Researcher: A tryptophan lies among the aliphatic and charged side chains of this mostly helical site. The target is a ryanodine receptor Ryr domain-containing protein from a Desulfobacterales bacterium, possibly just one domain of it.

Target: MEISEHKIELLASKVHDAWWDEKFQQGFHAPLSCPAGEGTKFEKRCDQCHTDMYPYNELPDNIKEYDRTTVRAVLNALFS

Starting minibinder, 72 residues: MEEFETPRERFRRFLRELIEVAKKYRDVLDIDELVILVALFARIADEGREISEEEVERFIQRLRERAEEALQ

Modeller: All structures and outcomes here are computed at the binding interface rather than measured. Each step compares a substitution in the binder with the template, the best design so far.

Researcher: Is p.Val35Phe predicted to improve on the starting template?

Modeller: No, it is a large step backward. Val35, on the binder's second helix, rests against target Val74 and Leu75. Phe gives no reliable pose, so its contacts are unknown, but the ring is plausibly too bulky.

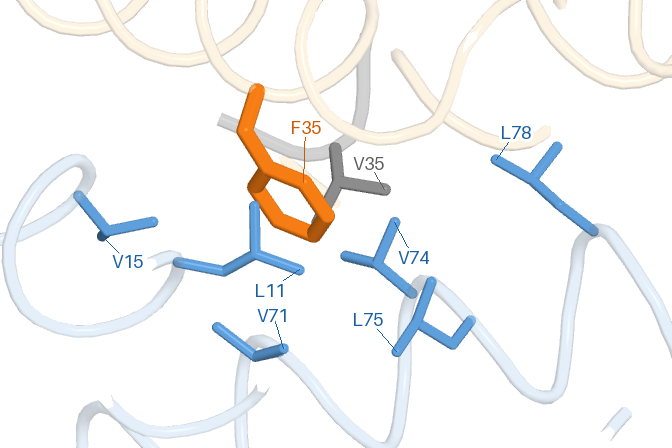
The p.Val35Phe substitution near target Val74 and Leu75, with the old side chain gray, the new one orange and target residues blue. The close-ups each come from a single predicted structure, whose polar contacts are dashed; the discussion ignores those that don't recur across predictions.

Researcher: Does p.Val38Ile, on the same helix, hurt binding?

Modeller: No, it is predicted to help. Val touches target Val74, while Ile also reaches Leu78, so the extra carbon probably covers more hydrophobic surface. Elsewhere, target Glu22 gains a contact with binder Ile44 and loses its salt bridge with binder Arg62. Ile38 enters the template.

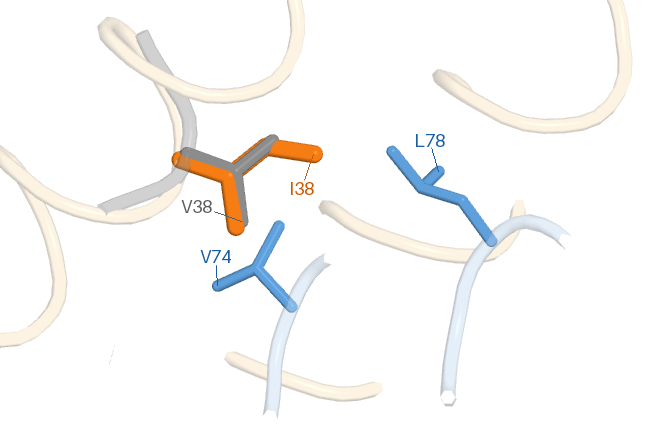
The p.Val38Ile substitution with target Val74 and Leu78.

Researcher: How does p.Glu47Arg look?

Modeller: Poor; predicted binding deteriorates. Glu47, late in the second helix, lies against target Trp19 and hydrogen-bonds to it. Arg instead pairs with target Asp52 and leans on Tyr66, while binder Ile38 loses target Leu78 and binder Ile44 loses target Glu22. The new salt bridge apparently cannot repay those losses.

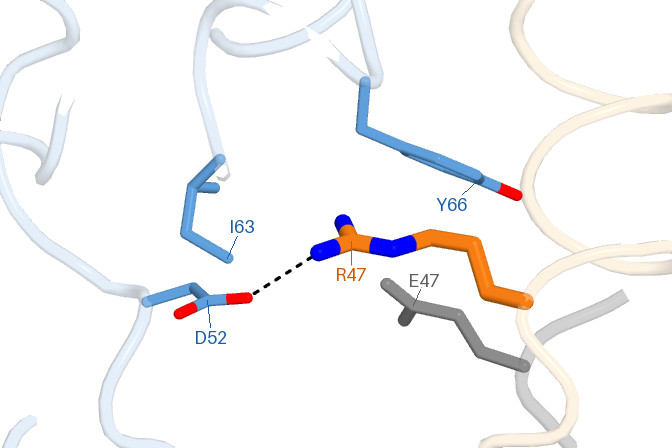
The p.Glu47Arg substitution with target Asp52 and Tyr66, the old binder overlaid on the new pose.

Researcher: What's the verdict on p.Ile44Leu?

Modeller: Favourable: modelled binding improves. Either side chain at this second-helix position sits against target Glu22, so the contacts don't explain the gain. Leucine generally suits a helix better, which may contribute. The template now carries Ile38 and Leu44.

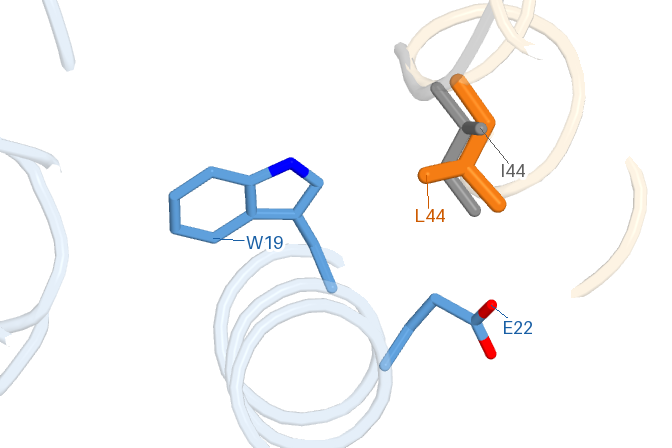
The p.Ile44Leu substitution with target Trp19 and Glu22.

Researcher: Would p.Arg43Lys bind less well than the template?

Modeller: Yes, far less well in the prediction. Arg43, also on the second helix, lies against target Trp19 and Tyr66 and forms salt bridges with Asp52 and Asp67. Lys retains all but Asp52, suggesting that its compact amine cannot span the acids as the broad guanidinium does. Binder Lys23 and Arg26 also lose their hold on target Leu78 and Phe79, although binder Ile19 gains target Leu78 and binder Arg49 gains target Gln26.

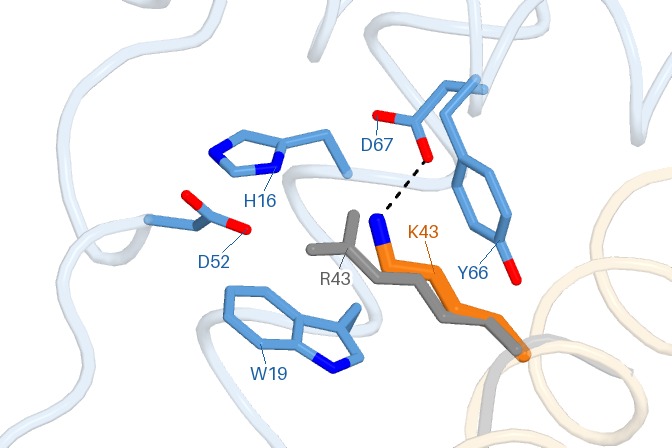
The p.Arg43Lys substitution with target Trp19, Asp52, Tyr66 and Asp67.

Researcher: Is p.Ile31Val an improvement?

Modeller: No, a major setback is predicted. Ile31, early in the second helix, touches target Phe79, and so does the smaller Val. The contacts leave a drop this large unexplained.

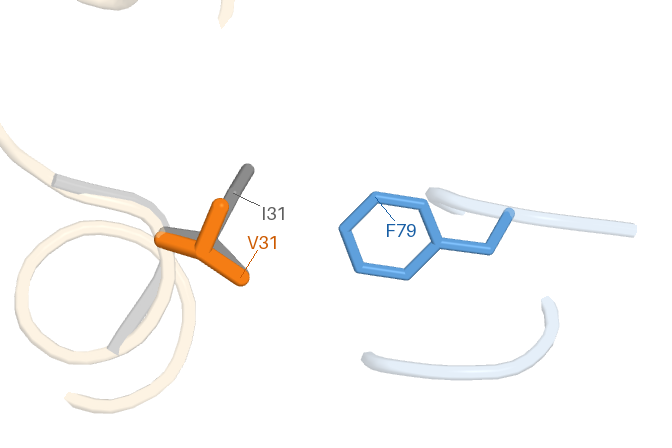
The p.Ile31Val substitution with target Phe79.

Researcher: Does p.Leu40Thr hurt?

Modeller: Yes, it hurts predicted binding. Leu40 sits midway along that helix, against target Ala18 and Trp19. Thr keeps the same partners, but being shorter and more polar, it probably covers them less effectively.

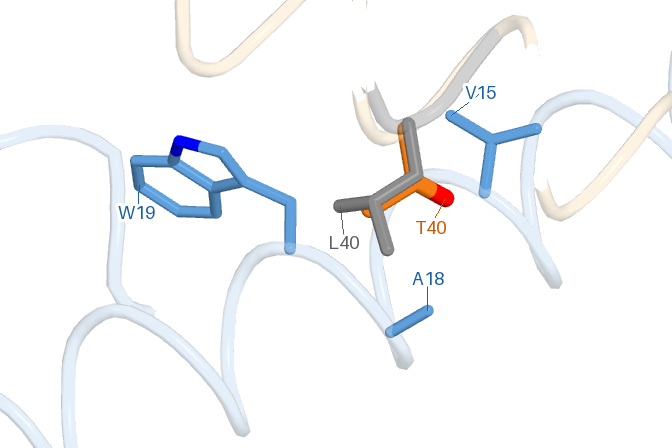
The p.Leu40Thr substitution with target Ala18 and Trp19.

Researcher: How does p.Val35Glu look?

Modeller: Very poor; expected binding falls sharply. Where Val meets target Val74 and Leu75, Glu leaves the complex without a trustworthy placement. Burying a charge there is probably costly. Together with the Phe result, this suggests a need for a compact, nonpolar residue.

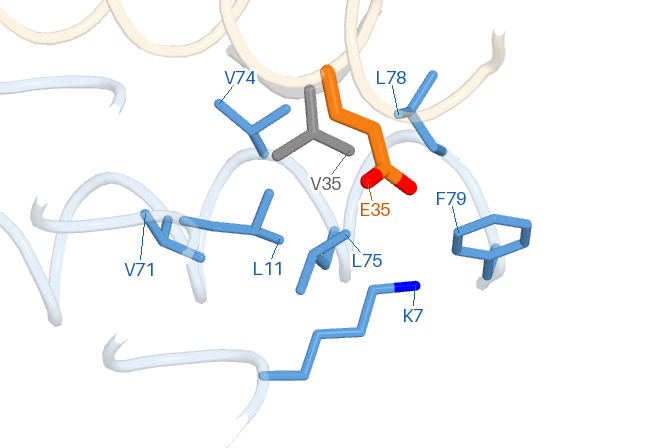
The p.Val35Glu substitution near target Val71, Val74 and Leu75.

Researcher: And the verdict on p.Ala39His?

Modeller: Unfavourable, with much weaker predicted binding. Ala39, on the second helix, nestles against target Val15. His trades that for contact with target Ala18 and a hydrogen bond to Glu22, while binder Arg43 and Asp46 both lose target Tyr66. The ring seems too large to leave its neighbours in place.

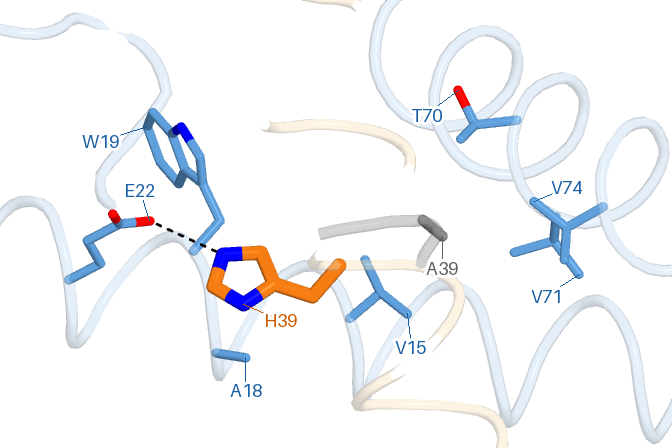
The p.Ala39His substitution with target Val15, Ala18 and Glu22.

Researcher: Would p.Ala39Leu bind less well than the template?

Modeller: Yes, it is expected to bind far less well. Leu keeps target Val15 and adds Thr70, Val71 and Val74. However, binder Val35 exchanges target Val74 for Val71, binder Ile36 loses target Leu11, and binder Arg43 loses target Asp52. As with His, I infer crowding: a larger side chain can touch more of the target while disturbing the surrounding fit.

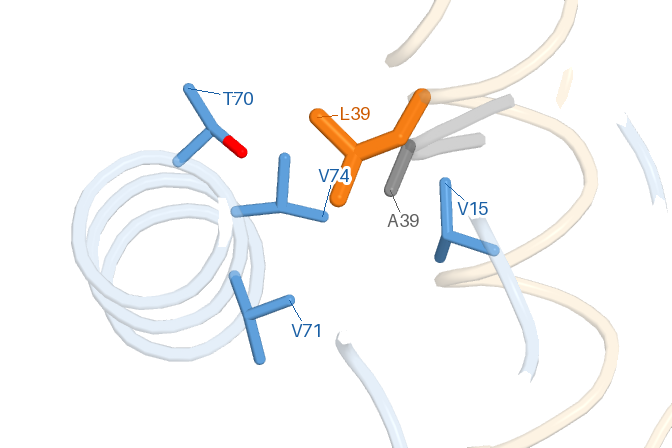
The p.Ala39Leu substitution with target Val15, Thr70, Val71 and Val74.

Researcher: Does p.Arg49Gln improve on the template?

Modeller: No, it is predicted to be far worse. In this template Arg49, in the loop after the second helix, forms a salt bridge with target Glu22. Neutral Gln hydrogen-bonds to target Gln26 instead. Binder Leu15 gains target Ala73, but binder Lys23 and Arg26 release target Leu78 and Phe79. Both the lost charge pairing and these distant changes may matter.

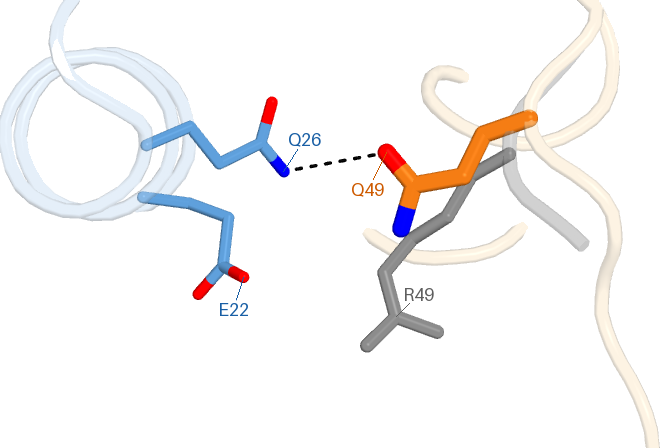
The p.Arg49Gln substitution with target Glu22 and Gln26.

Researcher: Does p.Asp30Pro hurt?

Modeller: No, it helps in the model. Neither residue, in the loop before the second helix, makes lasting contact with the target. Elsewhere, binder Val35 gains target Val71 and binder Arg58 pairs with target Glu22, though binder Glu47 comes near the like-charged target Asp52. Proline may act indirectly by stiffening the loop. It joins Ile38 and Leu44 in the template.

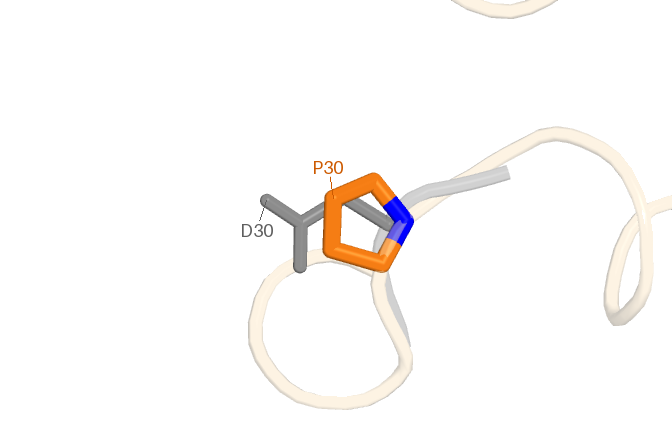
The p.Asp30Pro substitution, with no target residue near enough to draw.

Researcher: How does p.Lys23Arg look?

Modeller: Unremarkable, with predicted binding about the same. Lys23, on the binder's first helix, rests on target Leu78. Arg keeps that contact and adds hydrogen bonds to the backbone of target Ala77 and Leu78, which may be worth little if water can satisfy those groups too. Lys stays.

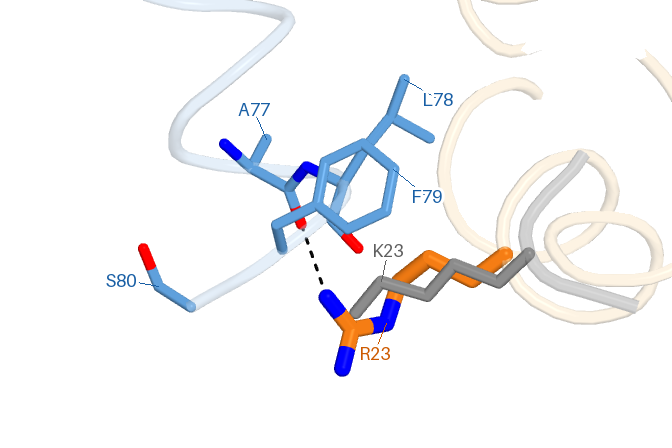
The p.Lys23Arg substitution with target Ala77 and Leu78.

Researcher: What's the verdict on p.Ile31Val in the current template?

Modeller: Neutral. Computed binding is essentially unchanged, and Val again keeps Ile's contact with target Phe79. The earlier, costly attempt lacked the neighbouring Pro30, so a steadier loop may make the smaller residue tolerable, though the contacts don't establish that. Ile stays.

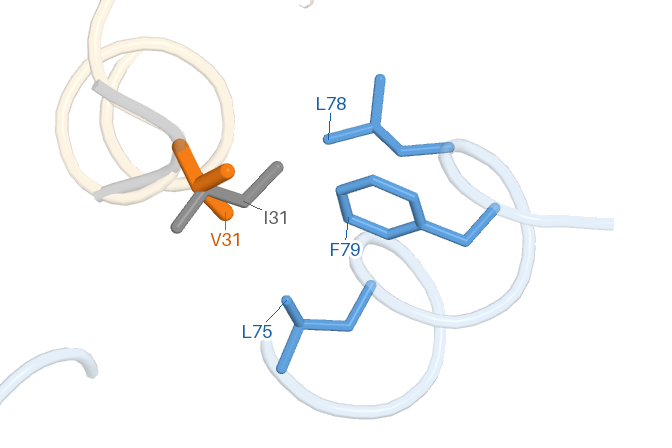
The p.Ile31Val substitution with target Leu75, Leu78 and Phe79.

Researcher: Would p.Ile36Val bind less well?

Modeller: No, about as well, by prediction. Ile36, on the second helix, touches target Leu11, Lys14 and Val15. Val gives up Leu11, while binder Asp32 gains a salt bridge with target Lys14, perhaps in compensation. The template keeps Ile.

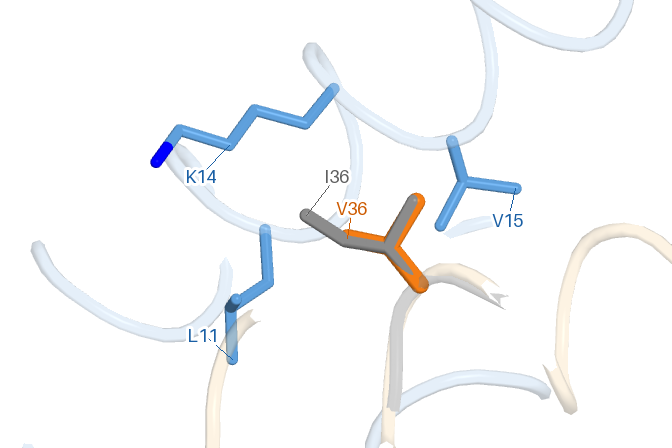
The p.Ile36Val substitution with target Leu11, Lys14 and Val15.

Researcher: Is p.Glu2Pro an improvement?

Modeller: No, the predictions are roughly equal. Neither Glu nor Pro at the binder's N-terminal end engages the target consistently, which probably explains the indifference. Glu stays.

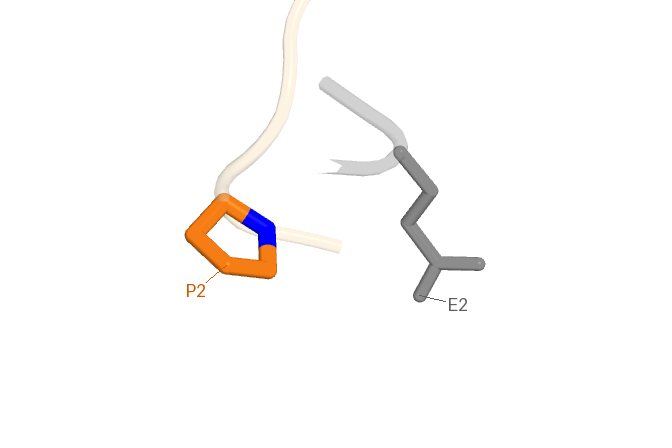
The p.Glu2Pro substitution, with the old binder overlaid on the new pose and no target residue near enough to draw.

Researcher: Which design is best overall?

Modeller: The one combining p.Asp30Pro, p.Val38Ile and p.Ile44Leu. It is predicted to bind far better than the starting design, with a confidently modelled interface.

Final sequence: MEEFETPRERFRRFLRELIEVAKKYRDVLPIDELVILIALFARLADEGREISEEEVERFIQRLRERAEEALQ

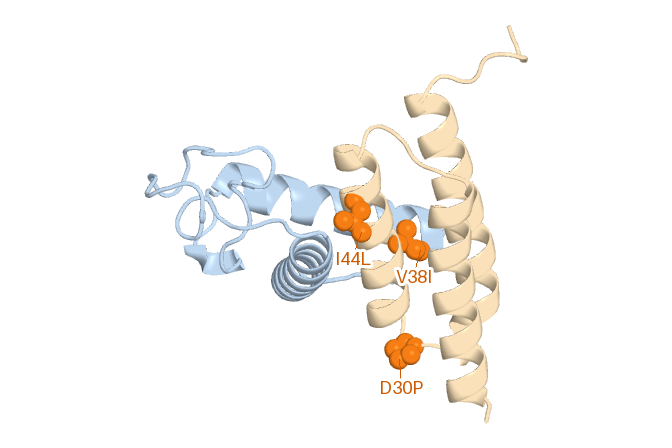
The final complex, with the target pale blue, the binder pale orange and the side chains that differ from the start as orange spheres.

Researcher: What does this target want from a binder?

Modeller: The predictions favour a closely fitted hydrophobic face on the binder's second helix. That means compact Val35 against target Val71, Val74 and Leu75, small Ala39 against target Val15, and Ile38 reaching target Val74 and Leu78. Binder Leu40 and Leu44 cover the region around target Trp19 and Glu22. Ile or Val serves at binder position 36, and also at 31 when Pro30 precedes it.

Among polar residues, they favour binder Arg43 spanning target Asp52 and Asp67, and binder Glu47 hydrogen-bonding to target Trp19. Binder Arg49 is preferred to Gln, although in the final model it is binder Arg58 and Arg62 that pair with target Glu22. The predictions argue against bulk at binder positions 35 and 39, an acid at 35, a short polar residue at 40, Lys at 43 and charge reversal at 47.